The target is an HhH-GPD domain-containing protein from Pseudomonadota, possibly a single domain of it.

Target sequence: MSWPVIAVDTHIFRVSNRTKLAMGKDVVAVEQKLEKVVPKEFKVNVHHWLILHGRYTCVARKPKCGSCIIEDLCEFKEKTN

Starting nanobody, numbered sequentially along its chain: EVQLVESGGGLVQPGGSLRLSCVGSGRSFYYPFAGWYRQAPGQEPEFLARISITGVTTYADSVKGRFTISRDLAKSTVYLQMDYLKPEDTAVYYCNALLIETLRKAWGQGTQVTVSS

In silico complex, binder last:
């Protein structure tokens, strides 16, 4: 039984849906998808990356896609610089 | 240092198939995303396909229906199945991934695919 979980906040929710990493209409749906597919040994790193990416790069308004290291892998349609 | 290695390229007749592999160097690599690109001589690099760690895939219109990206997480491998190959698919094929452990983007050296009679 796994004790670690990927707690989804607004940053993780936004990044997960924009990048199609895990699509869901609410934080619970996104949490369930991430928990199902992310290997246990990487859950902490995935959580850390998602928060920092959403906080500093993939921000809610005018995301900084010009400095996004995965811009070329991201299909979000409303990209900005 | 983790490096990506492509393999599976070669010479194939029009209408043929190839499966490319992209393997992390001796360790499992983990990515939110991995993708395939190609570049023909004198051309800009062209995005082909991407896959997320959750299995979500996206394809360029030029290869949709003919190419399939997939992965095997246990083998730390990403694949590109290429069917109904055409001479215009001739290019060097590269894989690319974000390595979550280092927060660095990695890409391989490329594998040549030549489609010719």
């Amino acid at each position: 039984m796994s004790w670690p979980v990927i707690a989804v906040d607004t940053h993780i929710f936004r990044v997960s849906n924009r990048t199609k990493l895990a699509m869901g209409k609410d934080v619970v749906a996104v949490e369930q998808k991430l928990e199902k597919v992310v290997p246990k040994e990487f859950k902490v790193n995935v959580h850390h990356w998602l928060i920092l990416h959403g906080r500093y790069t993939c921000v809610a308004r005018k995301p900084k896609c010009g400095s996004c290291i995965i811009e070329d892998l991201c299909e979000f349609k409303e990209k900005t610089n | 240092e983790v490096q990506l290695v492509e393999s599976g390229g070669g010479l194939v007749q029009p209408g043929g198939s190839l499966r490319l592999s992209c393997v992390g160097s001796g360790r499992s690599f983990y990515y939110p995303f991995a993708g395939w690109y190609r570049q023909a001589p004198g051309q800009e690099p062209e995005f082909l396909a991407r896959i997320s760690i959750t299995g979500v895939t996206t394809y360029a219109d030029s290869v949709k229906g003919r190419f399939t990206i997939s992965r095997d997480l246990a083998k730390s491998t990403v694949y590109l199945q290429m069917d109904y190959l055409k001479p215009e698919d001739t290019a060097v094929y590269y894989c690319n991934a974000l390595l979550i452990e280092t927060l660095r983007k990695a890409w391989g050296q490329g594998t040549q695919v030549t489609v010719s009679s």

All structures and binding changes described here are computed predictions, not measurements.

Assuming the binder acquires R50L, the complex with the target is predicted to be less stable. In CDR2, R50 lies against the target's L73 and hydrogen-bonds to its backbone, whereas the leucine variant cannot be placed on the target with confidence. Leucine is shorter and has no side-chain donor, so the missing hydrogen bond is a plausible cause. The starting design is retained.

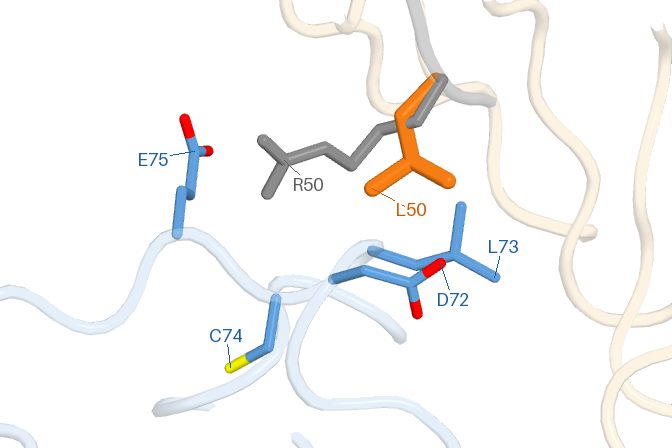
R50L, laid onto the earlier design's pose, is shown with the old side chain in gray, the new one in orange and target residues D72, L73, C74 and E75 in blue. The close-ups each come from a single predicted structure, whose polar contacts are dashed; the text follows the consensus of the predictions, so the two can differ.

F33H weakens predicted binding and is set aside. F33, in CDR1, rests among the target's T19, L21, I70 and L73, but with histidine no reliable binding arrangement emerges. A smaller, more polar ring probably suits this largely hydrophobic patch less well.

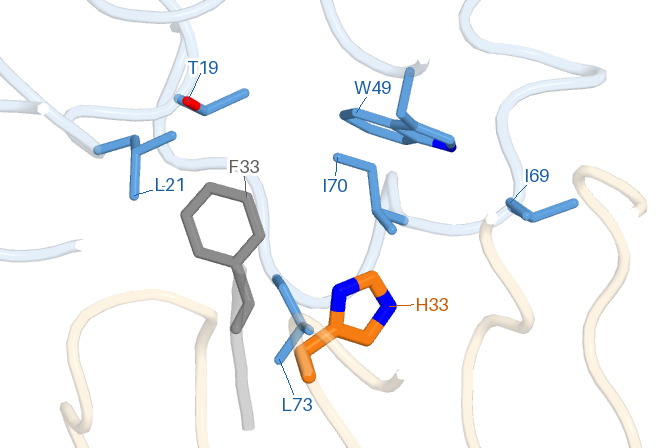
F33H is shown with target residues T19, L21, W49, I69, I70 and L73.

With P32L, the modelled complex seems far more tightly bound. The CDR1 proline only grazes the target's L21 and W49, while leucine settles against both and reaches V46, apparently filling hydrophobic space that was left open. In CDR2, the binder's I53 gains contact with target V38 and its V56 with target M23, although its T54 stops leaning on L21. This candidate becomes the best design so far.

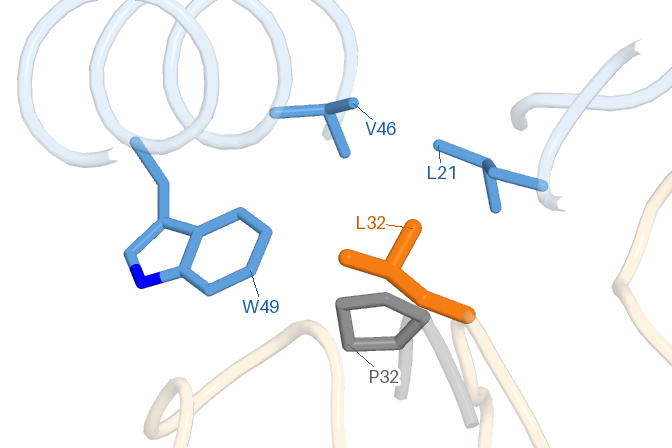
P32L is shown with target residues L21, V46 and W49.

For the S52F candidate, the predicted verdict is a severely impaired binder, and serine stays. S52 in CDR2 touches the target's L21 and hydrogen-bonds to the backbone of K20 and L21. Phenylalanine leaves the binder without a dependable placement, perhaps because it removes the hydroxyl and puts a bulky ring close to the target's main chain.

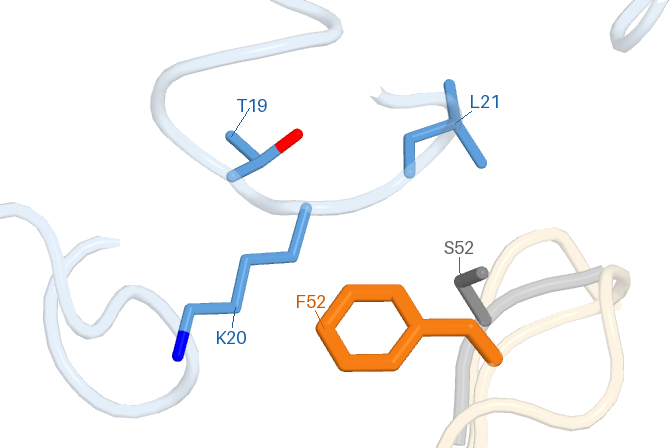
S52F is shown with target residues T19, K20 and L21.

For the I53K variant, the computed strength of binding shrinks sharply. The CDR2 isoleucine sits against the target's V37 and V38, and the lysine variant has no well-defined position on the target. A flexible, charged side chain is likely a poor substitute for a branched hydrocarbon beside these valines. I53 is kept.

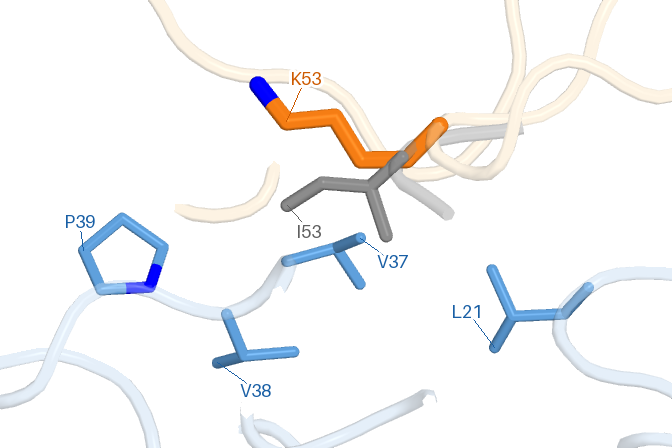
I53K is shown with target residues L21, V37, V38 and P39.

Should the binder acquire L103G, the complex is expected to be about as stable as before. L103, in CDR3, leans on the target's W49, whereas glycine merely brushes W49 and I69. Losing the whole side chain at so little cost suggests that this leucine contributes little overall. The best design so far is unchanged.

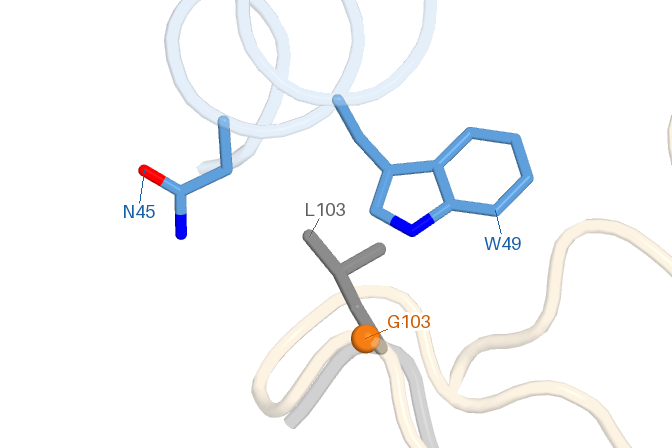
L103G is shown with target residues N45 and W49.

L98I has essentially no effect on predicted binding and is not carried forward. Leucine at this CDR3 position contacts the target's W49 and I70; isoleucine keeps I70 and trades W49 for the target's L73. The isomers seem to offer comparable hydrophobic contact in slightly different directions.

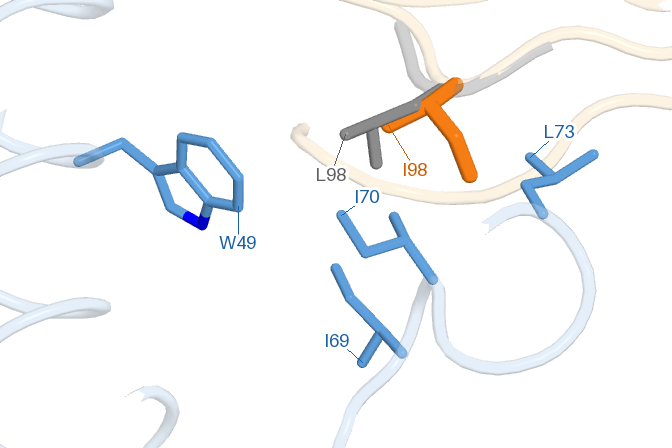
L98I is shown with target residues W49, I69, I70 and L73.

With L103P, the complex seems more tightly bound in the prediction. Proline lies against the target's W49, as leucine does. Elsewhere, the binder's F33 picks up the target's K20 and L73, while its L98 leaves W49. Since glycine is tolerated at 103, the benefit may come less from side-chain bulk than from proline's ring restraining CDR3 in a useful shape. The best design so far now carries both P32L and L103P.

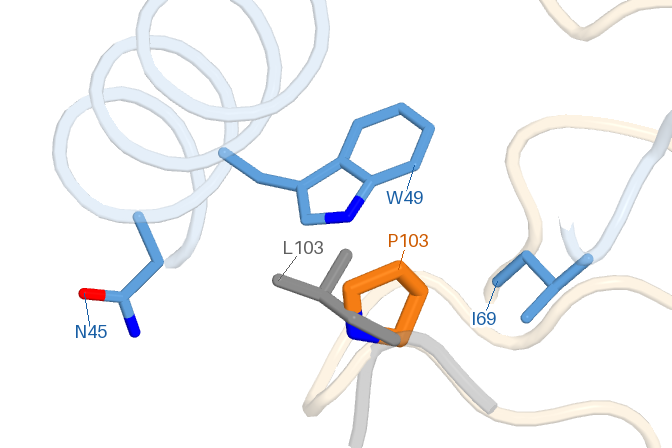
L103P is shown with target residues N45, W49 and I69.

The I53Y candidate is assessed as a much poorer binder by the computation and is dropped. Isoleucine's fit against the target's V37 and V38 gives way to an uncertain placement of the whole binder. Taken with the lysine result, this suggests that the site prefers a compact aliphatic group to a longer side chain with a polar tip.

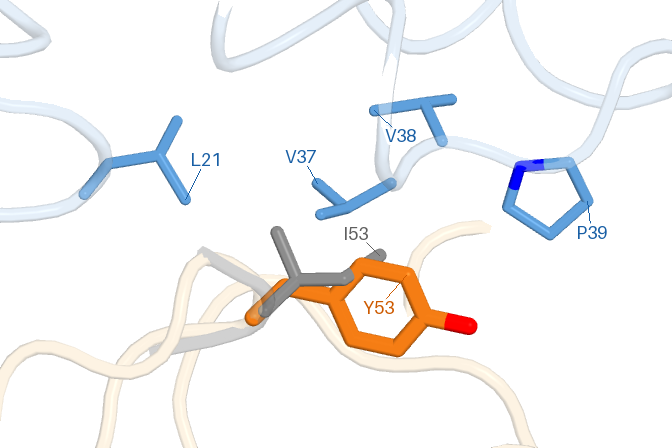
I53Y is shown with target residues L21, V37, V38 and P39.

For the S52G variant, the predicted strength of binding falls steeply, so serine again remains. Glycine makes no lasting contact with the target, and the hydrogen bonds to the backbone of K20 and L21 disappear. The binder's F33 also loses target K20 and L73, and its V56 loses M23, although its L98 regains W49. Because a larger and a smaller residue both fare badly, the serine hydroxyl itself probably matters.

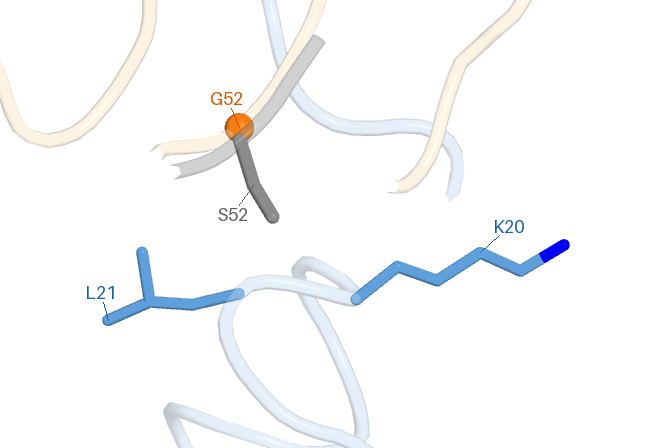
S52G is shown with target residues K20 and L21.

If the binder takes on I100F, the modelled complex is far less stable. I100, in CDR3, contacts the target's F42 and V46; phenylalanine keeps these and extends to V38 and P39. However, the binder's I53 loses V38 and its E101 loses F42. The ring may displace its neighbours, so that a wider reach for this residue means a poorer fit overall. Isoleucine is retained.

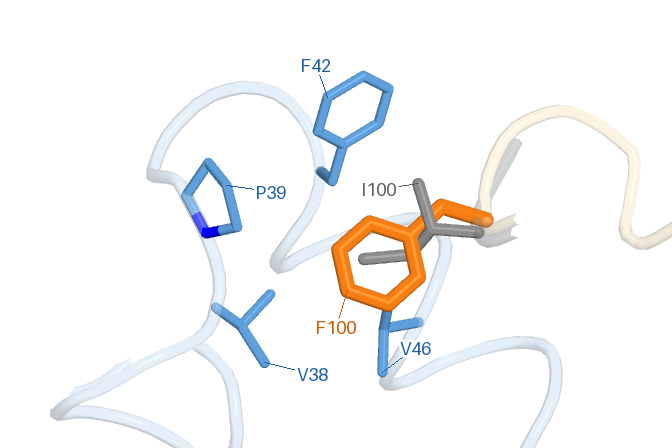
I100F is shown with target residues V38, P39, F42 and V46.

V56R weakens computed binding and is not adopted. The CDR2 valine touches the target's K20 and M23. Arginine gives up M23 and forms a salt bridge with target E75, but also brings its positive charge close to K20, which it still touches. The binder's S52 loses its hydrogen bonds to the K20 and L21 backbone, and its F33 loses K20. These costs appear to outweigh the salt bridge and the other gains: binder F33 meets target I70, L98 meets W49, and the E101 backbone hydrogen-bonds to N45.

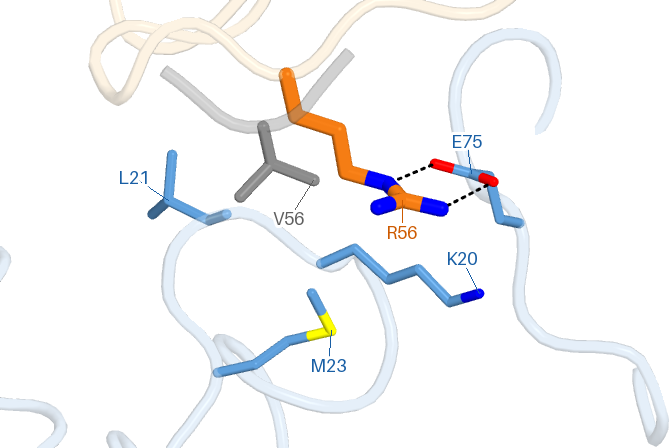
V56R is shown with target residues K20, L21, M23 and E75.

With V56T, the predicted complex seems more loosely bound, and valine stays. Threonine has nearly the same shape but replaces a methyl group with a hydroxyl, keeping the target's K20 and losing M23. Arginine also loses M23, which points to nonpolar contact with that methionine as valine's contribution.

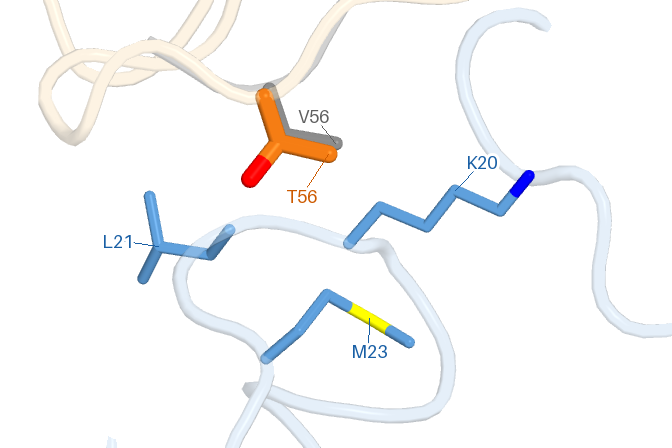
V56T is shown with target residues K20, L21 and M23.

For the E101T candidate, the computed verdict is a roughly equivalent binder. Glutamate and threonine at this CDR3 position both rest against the target's F42, suggesting that the contact needs neither the negative charge nor the longer side chain. The best design so far keeps E101.

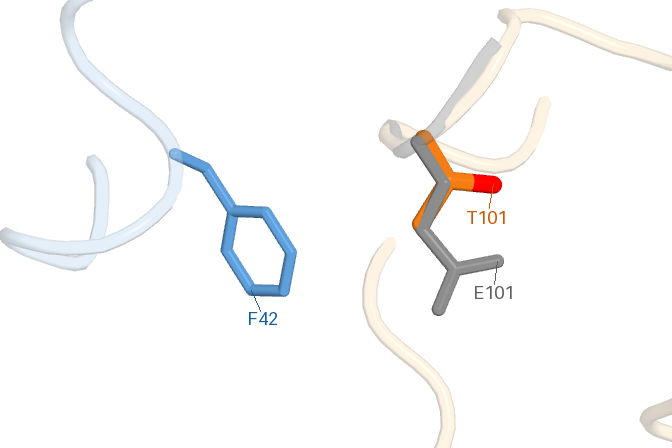
E101T is shown with target residue F42.

For the T58D variant, the expected strength of binding declines. T58, in CDR2, lies against the target's E75, and aspartate replaces that contact with a likely repulsion between neighbouring negative charges. The binder's F33 also shifts from target K20 and L73 to I70, while its framework residue Y37 gains a hydrogen bond to the backbone of target D72. The substitution is discarded.

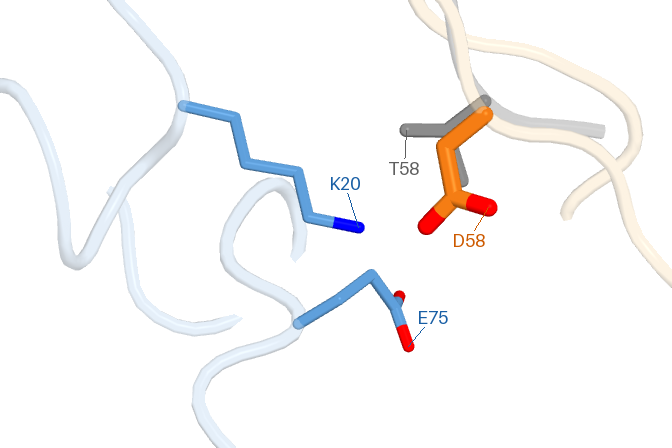
T58D is shown with target residues K20 and E75.

Assuming the binder acquires K105V, the complex is predicted to be much less stable. K105, in CDR3, forms a salt bridge with the target's D72 and a hydrogen bond to the backbone of I69. Valine can make neither and only skims the target's I69 and L73. Renewed contact between binder L98 and target W49 apparently cannot make up for this polar anchor, and lysine is kept.

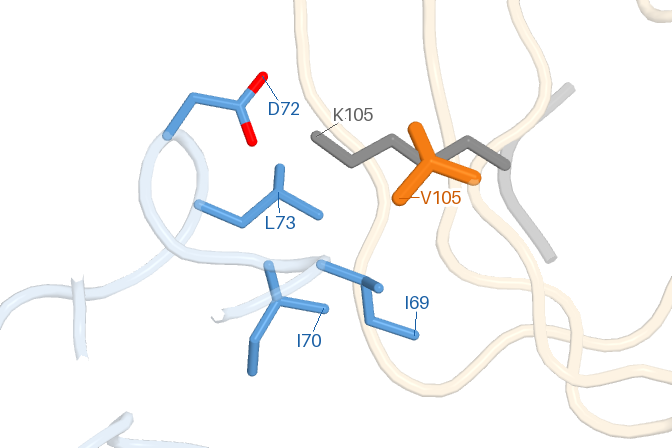
K105V is shown with target residues I69, I70, D72 and L73.

I53A greatly weakens modelled binding and is left behind. Alanine still touches the target's V37 but falls short of V38. On the binder, T54 gains V37 as the framework residue L73 loses it, F33 exchanges target K20 for I70, and Y37 bonds to the D72 backbone. Together with lysine and tyrosine, alanine suggests that position 53 needs both the size and the nonpolar character of isoleucine.

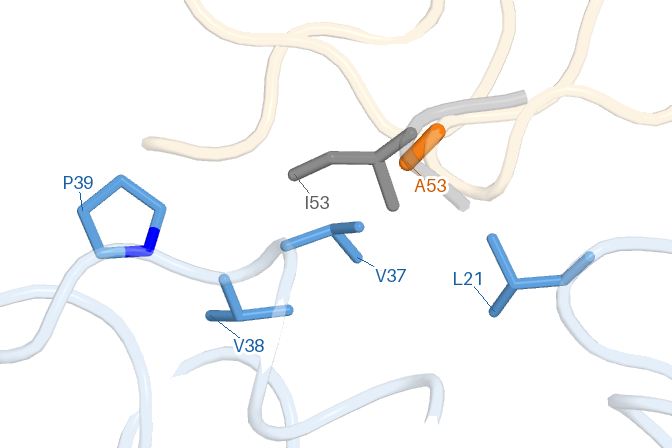
I53A is shown with target residues L21, V37, V38 and P39.

With T54V, the computed complex seems more loosely bound. T54, in CDR2, contacts the target's A22, K33 and L34 and hydrogen-bonds to the backbone of L21. Valine preserves the packing and adds target V37, but the hydrogen bond goes, as does the one from binder S52 to the K20 backbone. The hydroxyl is probably worth more than the added hydrophobic contact, and threonine remains.

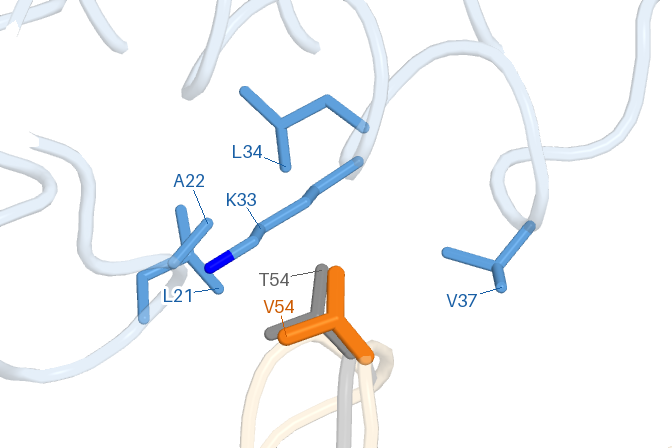
T54V is shown with target residues L21, A22, K33, L34 and V37.

The L32V candidate is predicted to be a markedly impaired binder and is not kept. Leucine spans the target's L21, V46 and W49, whereas the shorter valine reaches only L21. The binder's F33 also loses target L73, and its I53 loses V38. As with the original proline, the side chain seems too short to fill this hydrophobic space.

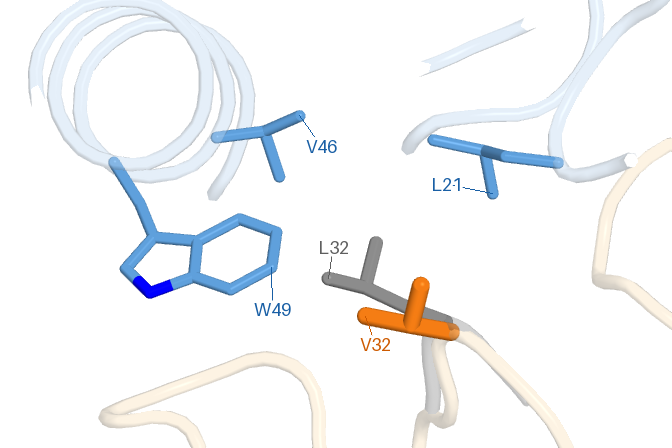
L32V is shown with target residues L21, V46 and W49.

The best design overall therefore combines P32L and L103P. It is predicted to bind far better than the starting nanobody, with moderate confidence in its modelled interface.

Final sequence: EVQLVESGGGLVQPGGSLRLSCVGSGRSFYYLFAGWYRQAPGQEPEFLARISITGVTTYADSVKGRFTISRDLAKSTVYLQMDYLKPEDTAVYYCNALLIETPRKAWGQGTQVTVSS

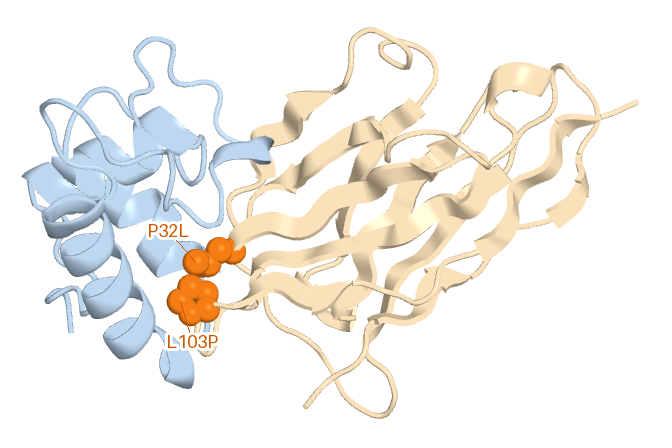
The whole final complex is shown with the target in pale blue, the binder in pale orange and the side chains that differ from the start as orange spheres.

Against this target, the predictions favor closely sized hydrophobic side chains: leucine at binder position 32 to span target L21, V46 and W49, phenylalanine at 33 beside L21 and L73, isoleucine at 53 against V37 and V38, valine at 56 against M23, and isoleucine at 100 against F42 and V46. They also favor keeping the binder's polar anchors, namely the S52 and T54 hydroxyls at the target's K20–L21 backbone, R50 at the backbone of target L73, and K105 paired with D72. Proline is preferred at binder position 103, beside target W49, while positions 98 and 101 tolerate the alternatives tried.

The predictions argue against shortening binder residues 32 or 53, placing aromatic rings at 52, 53 or 100, making 33, 53 or 56 more polar, or removing the anchors' hydrogen-bonding groups. They likewise disfavor positive charge at 56 beside target K20 and negative charge at 58 beside target E75.